# Tuning a minibinder against a Variovorax NTF2-family protein

The target was a nuclear transport factor 2 (NTF2) family protein from Variovorax, possibly a single domain of it: MLPVHVVQRQFEAYNAHDLSAFLETYAENAELYRAPSTEPVASGKAAISELYATKVFAVKSHRAELLSRMVCGTKVVDHERVFGLRERPFEVVAVYHMANGLIERVWIFPEE

The starting design was a 63-residue minibinder: MKIEELSDRDLFLFESAIRFITNGSDEARKAFEPAYRTVRKRYSPDSVLYIAMKFVYKAYFKN

Structure prediction before any mutation:
Amino acid sequence: MLPVHVVQRQFEAYNAHDLSAFLETYAENAELYRAPSTEPVASGKAAISELYATKVFAVKSHRAELLSRMVCGTKVVDHERVFGLRERPFEVVAVYHMANGLIERVWIFPEE
Amino acid sequence: MKIEELSDRDLFLFESAIRFITNGSDEARKAFEPAYRTVRKRYSPDSVLYIAMKFVYKAYFKN
């Protein structure tokens, strides 16, 4: 499966409020980074599950709008606008690294 | 929504950002800065490459 198709599946699951389908796109050893920290904010699929369950999927109004995307080998880069998680919508860039048909690493770069 | 496949030049420029994100070394930093400068001169501010490199730059170079 192409990297872009896996990331698109994750994006769709996010907006469908389907945490189980969202997590299916992640490797068991996946790591999530949030700039400017150089340490993972979540290491392993269980930790990613807990973070998204509590910070994102618990918010019934959450959704993301995909503004643009580029594909670069095993990497996919999404520029998104995110709604529901803050008082105002905000933009992020998410860089996804694919390995073995799954998301193995994500770097999140929020606008602020 | 635009989905873009990178040209060889775009890929070269963006790989400096990938190396910096994954490595963090002074060498990777020194490679990223001129690549970002090139993107700022040659690409639309609305392009995904410009936006991605801008967000990376803001995260690590504005402090």

The site lay mostly on the target's strands, with a hydrophobic surface formed by M70, V77, V93, W107 and F109, and loops around P36 and E111. The binder met it with an N-terminal tail, which paired with the backbone of target R69, and with its first and third helices. All structures and outcomes here were computed, with each effect judged by comparing predicted interfaces, and nothing was measured.

## The tail and the third helix

We begin in the binder's tail with L6P, which ranked better than the starting design. Leucine had rested on target M70 and C72, and proline kept both while adding V71. Its ring restricts the backbone, which may have steadied the tail. Elsewhere, binder Y60 reached target A35, while binder A59 left F109. This variant became the current lead.

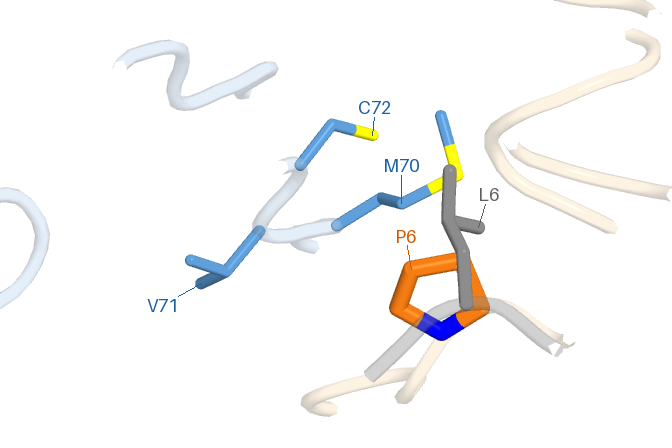
L6P beside target M70, V71 and C72, with the old side chain in gray, the new one in orange and target residues in blue. Throughout, dashed lines are the polar contacts of just the one model drawn; only those that persist from model to model count as bonds in the text.

Pairing I21V with F55R gave a far poorer predicted binder. Valine kept isoleucine's contacts with target W107 and F109. Binder F55 had spread across target E91, V92, V93 and F109 through E111; arginine hydrogen-bonded to the backbone of E91 and F109 but let go of V92 and P110. Losing the flat ring was the likelier problem, though the mutations were not separated.

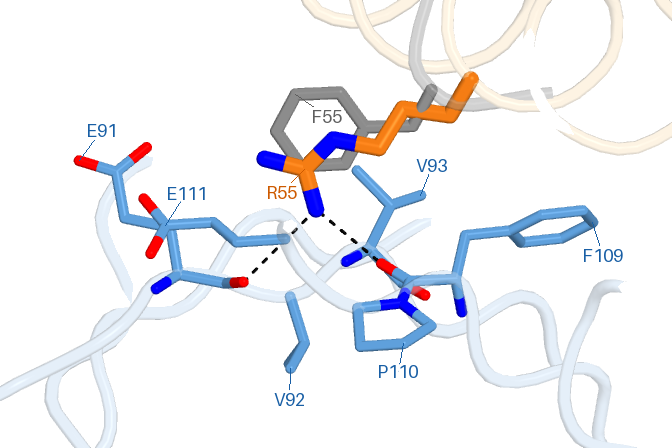
F55R with target E91, V92, V93, F109, P110 and E111.

V48D with I51Y also ranked far worse. Binder V48 had sat against target S68, R69 and M70, and binder I51 against H79, but now the binder could not be placed with confidence. A charge in a packed position and a bulky ring nearby were both plausible causes.

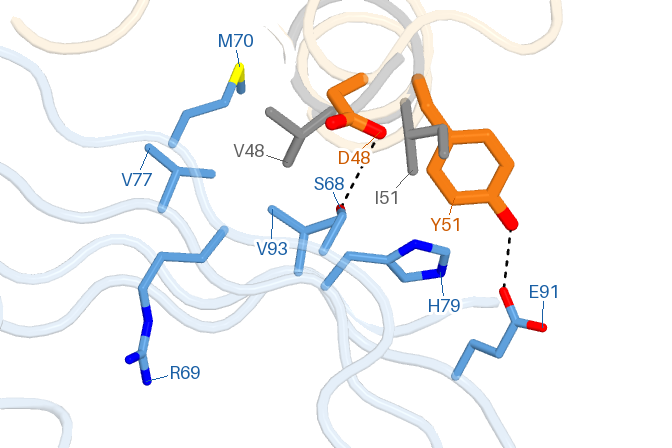
V48D and I51Y among target S68, R69, M70, V77, H79, E91 and V93.

The combination of F55H and Y60I was expected to reduce affinity sharply. The smaller, more polar histidine held only target V93 and F109. Binder Y60 had lain against target A35, P36 and F109 and hydrogen-bonded to the S37 backbone, whereas isoleucine, shorter and without a hydroxyl, merely grazed A35 and P36.

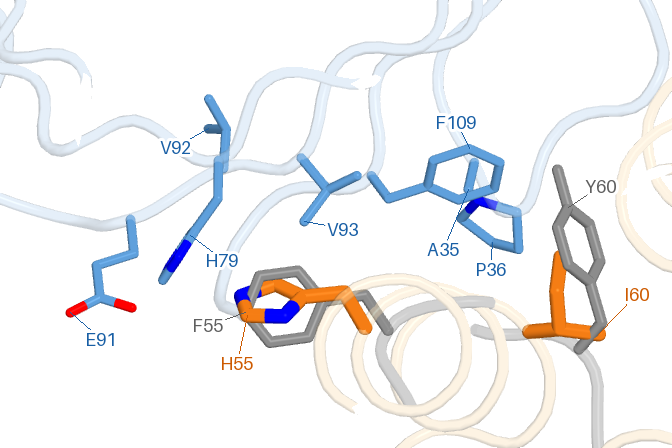
F55H and Y60I near target A35, P36, H79, E91, V92, V93 and F109.

F55L, on its own, ranked worse. Leucine retained target V93, F109 and E111 but gave up E91, V92 and P110, and a new contact between binder A59 and target P36 did not make up for it. Hydrophobicity alone was apparently insufficient: the breadth of the ring seemed to matter.

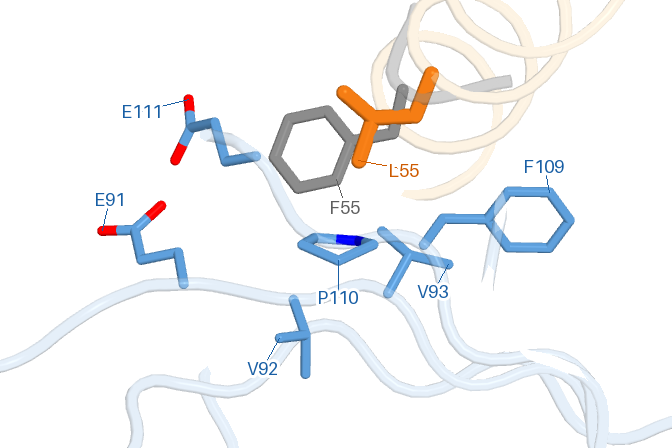
F55L against target E91, V92, V93, F109, P110 and E111.

Next came I3L with A52E, a much poorer predicted binder. Leucine settled more closely on target R69. Where alanine had hardly reached target V77 and V93, glutamate lay against M70 and V77 and hydrogen-bonded to S68. That put a charge in greasy surroundings, probably at a cost, and binder K2 and E4 also lost their backbone hydrogen bonds to R69.

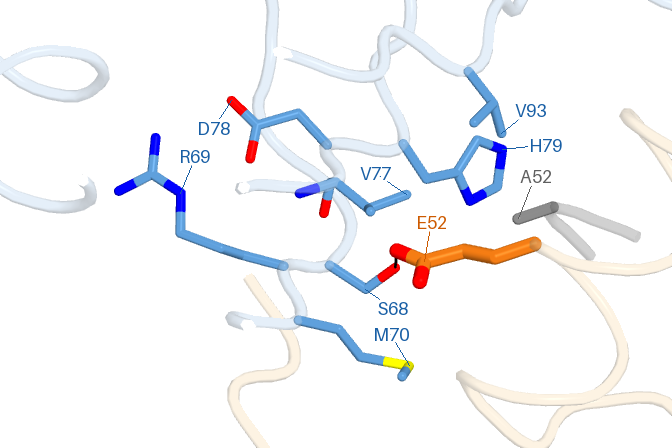
A52E surrounded by target S68, R69, M70, V77, D78, H79 and V93.

With Y60P, the design ranked far worse. Proline touched only target P36, leaving A35, F109 and the hydrogen bond to S37 behind. Like isoleucine, it lacked tyrosine's reach and hydroxyl, and it may also have disturbed the end of the helix. The current lead still carried only L6P.

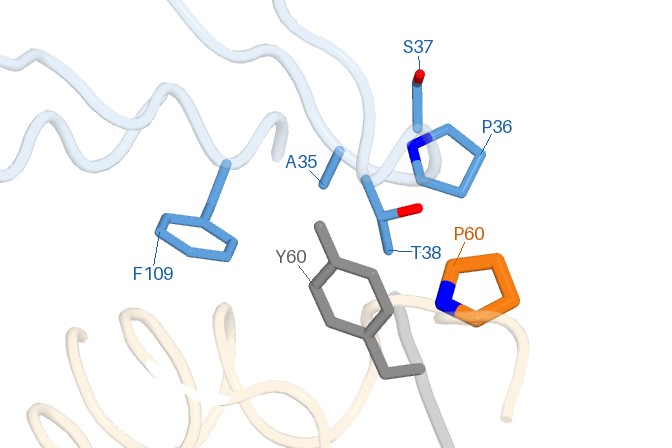
Y60P next to target A35, P36, S37, T38 and F109.

## The first helix

F14L was expected to reduce affinity. In the current lead, binder F14 spanned target M70, V77 and V95, and leucine reached only V77. Contacts appeared elsewhere, including binder I18 with target W107, but the smaller side chain seemed to leave this patch underfilled.

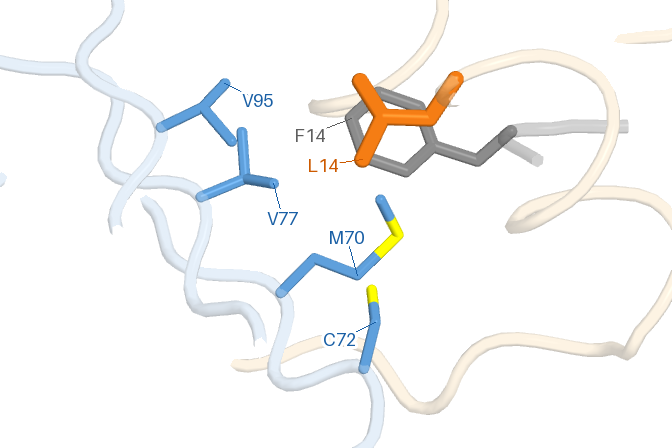
F14L with target M70, C72, V77 and V95.

What about larger rings? F14W with I21Y ranked worse. Tryptophan kept target M70 and V77 and traded V95 for C72, while tyrosine at binder position 21 kept F109 but lost W107. Extra bulk brought no broader coverage, although either mutation could have caused the decline. Neither was retained.

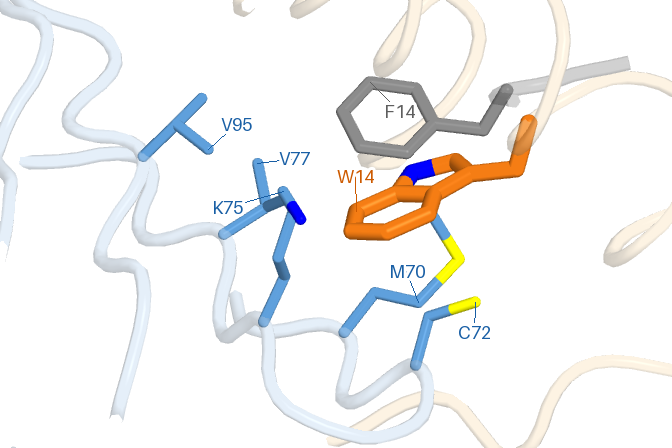
F14W beside target M70, C72, K75, V77 and V95.

## The third helix across the strands

V48A made a far poorer predicted binder. Valine had fitted against target S68, R69 and M70, and with alanine there was no reliable binding pose. Removing just two methyl groups was enough, suggesting that this position needed some hydrophobic bulk to seat the helix.

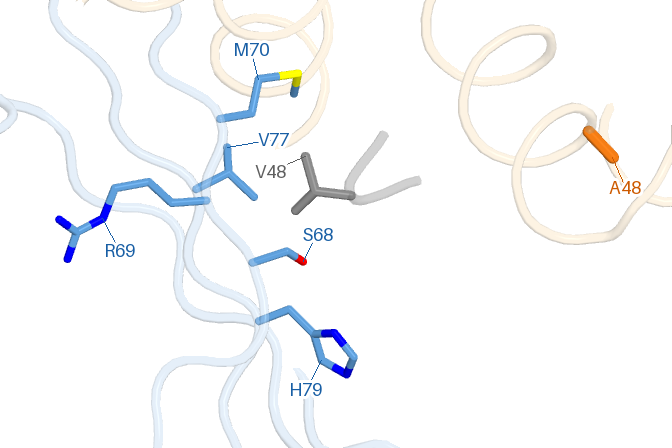
V48A, laid onto the earlier design's pose, with target S68, R69, M70, V77 and H79.

A52L together with A59R was expected to enhance affinity. Leucine filled space that alanine had left, meeting target V77, V93, V95 and F109 with a nonpolar side chain, unlike the earlier glutamate. Arginine turned a glancing contact with target A35 into a closer one, and binder K58 formed a salt bridge with target E111. The new hydrophobic packing was an attractive explanation, but the credit belonged to the pair, and both joined the current lead.

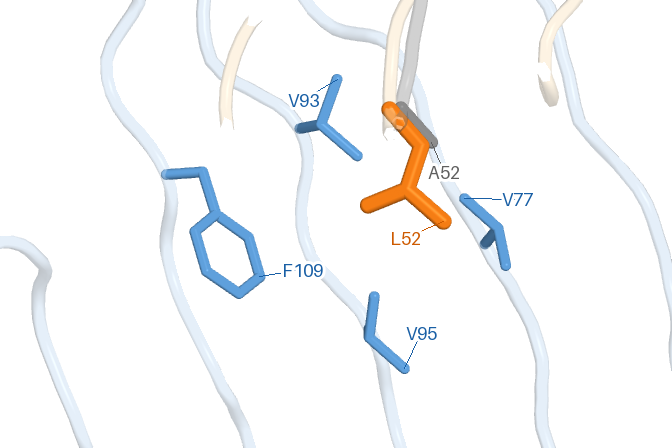
A52L facing target V77, V93, V95 and F109.

The single mutation I51D ranked far worse. Isoleucine had leaned on target H79, and with aspartate the predicted placement became uncertain. A histidine neighbor might seem to invite an acid, but this result, like the variant containing I51Y, was consistent with a need for a moderately sized aliphatic group.

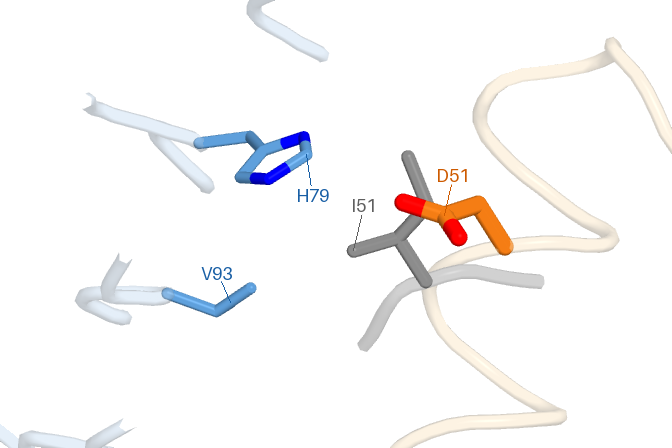
I51D near target H79 and V93.

L49V, a conservative change, was expected to reduce affinity greatly. Valine actually lay against target M70, which leucine only brushed in the current lead, while binder L52 lost target V95. These contacts hardly explained so large an effect. Valine's lower helix propensity may have contributed.

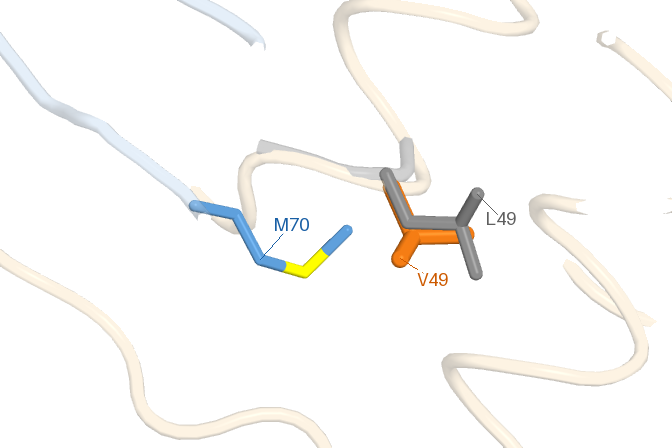
L49V alongside target M70.

L52I with F55Y likewise ranked far worse. Binder L52 and F55 had together covered the target from V77 to E111, and their replacements yielded no dependable pose. A shifted branch point and an added hydroxyl are small changes, so the fit here was probably tight, though we could not tell which was responsible.

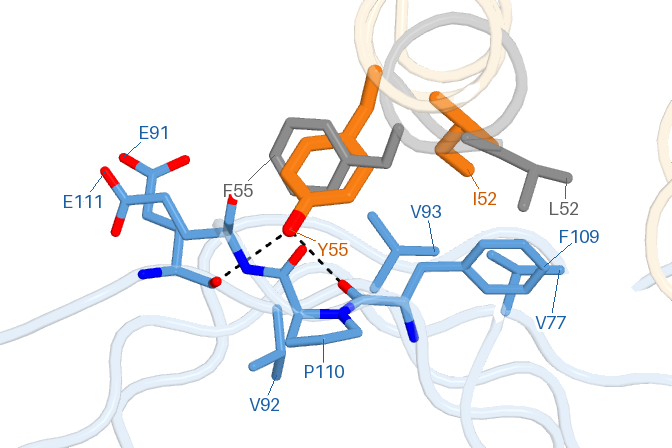
F55Y and L52I with target V77, E91, V92, V93, F109, P110 and E111.

Combining the reversion P6L with V48L left the ranking about the same. Binder position 6 exchanged target M70 and V71 for C72. Leucine at 48 kept valine's partners and added target H79, while binder L52 lost V77 and V95. Position 48 thus seemed to tolerate a larger aliphatic group, though opposing effects may have canceled. The current lead kept P6 and V48.

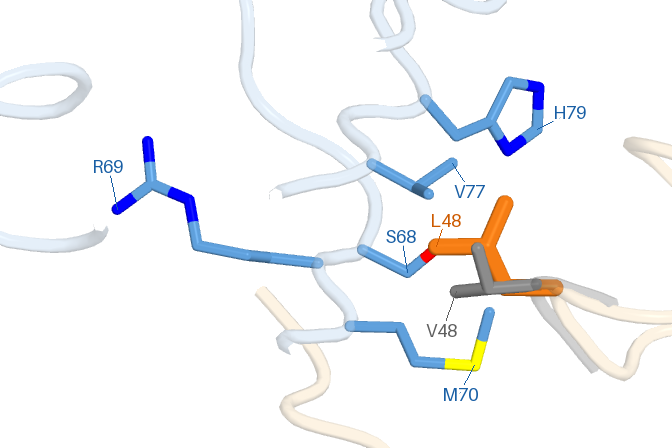
V48L against target S68, R69, M70, V77 and H79.

## The edges of the site and the F109 patch

F14Y with K58Y produced a much poorer predicted binder. Binder F14 by then lay on target C72, K75 and V77, and tyrosine exchanged V77 for M70. At position 58, tyrosine found no stable partner, and lysine's salt bridge with target E111 disappeared. Binder Y60 also left F109. The lost charge pair and the new hydroxyl at 14 could each have hurt.

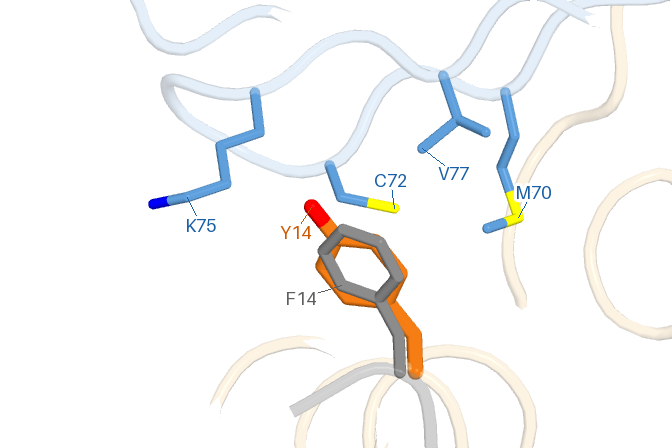
F14Y with target M70, C72, K75 and V77.

Back in the tail, M1V with E5R ranked better. Methionine had touched only target L66, whereas valine lay along L66, L67 and S68. Arginine rested on target V71, where glutamate had made no lasting contact, and binder E4 gained a backbone hydrogen bond to V71. Valine favors extended backbones, and together the mutations may have lengthened the strand pairing. Although binder L52 lost V95 and F109, both mutations entered the current lead.

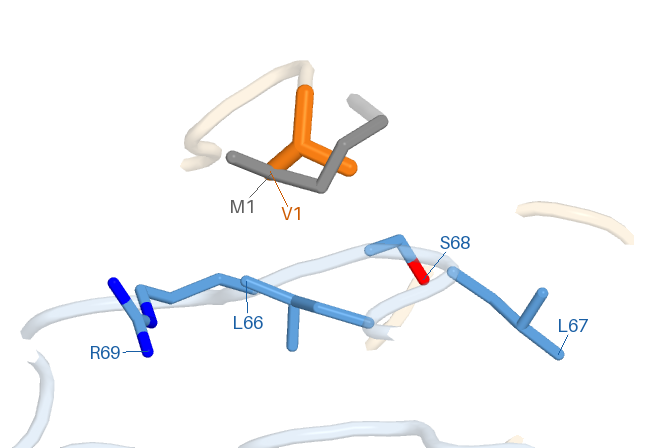
M1V along target L66, L67, S68 and R69.

V56I was expected to enhance affinity, and it was kept. Isoleucine sat on target F109 just as valine had, but with one more carbon. Binder L52 regained target V95, and binder I21 reached V95 and made a backbone hydrogen bond to W107. The added bulk may have adjusted how both helices settled on the strands.

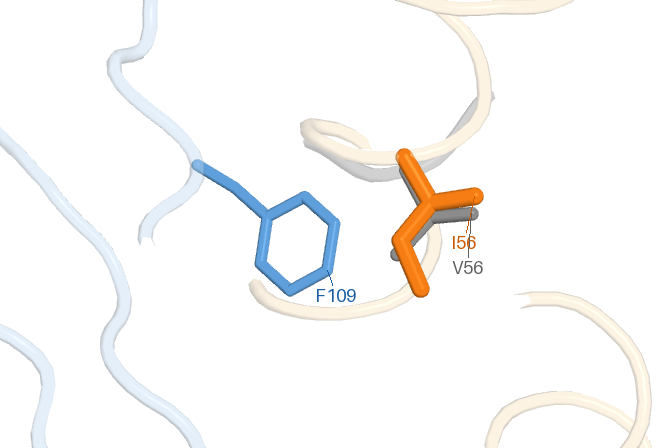
V56I next to target F109.

## The whole interface

That variant was the best overall. It carried M1V, E5R, L6P, A52L, V56I and A59R, had a confidently predicted interface, and ranked far better than the starting design.

Its sequence was: VKIERPSDRDLFLFESAIRFITNGSDEARKAFEPAYRTVRKRYSPDSVLYILMKFIYKRYFKN

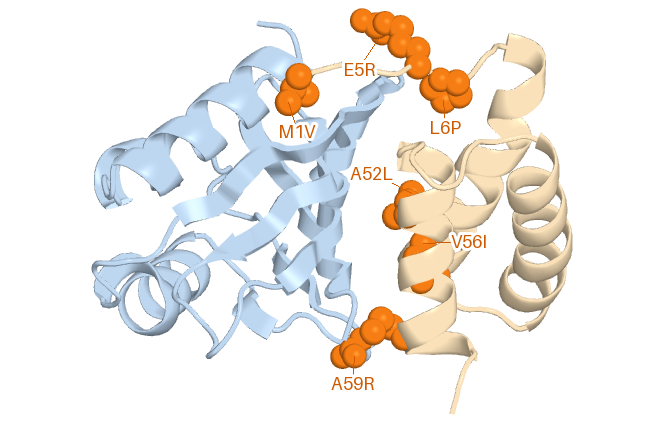
The final complex, with the target in pale blue, the binder in pale orange and side chains that differ from the start as orange spheres.

So what did this target want? Along its L66 to C72 strand, the predictions favored an extended binder tail, with K2 and E4 making backbone hydrogen bonds to R69 and V71. Proline at 6 helped on its own, and valine at 1 and arginine at 5 helped as a pair.

Across the strands, they favored closely fitted hydrophobic side chains. Binder position 48 suited valine, or perhaps leucine, over target M70, with leucine beside it at 49 and isoleucine at 51 against H79. The best design placed leucine at 52 over V77, V93 and V95, and isoleucine at 21 and 56 against F109. Phenylalanine was preferred at both 14, near V77, and 55, between V93 and E111.

At the rim, they favored long side chains with polar tips: binder Y60 reaching the target's S37 backbone and, with less direct evidence, R59 at A35 and K58 paired with E111. They argued against acids at 48, 51 or 52, against shrinking 14, 48, 55 or 60, and against assuming that a conservative swap in the third helix would be harmless.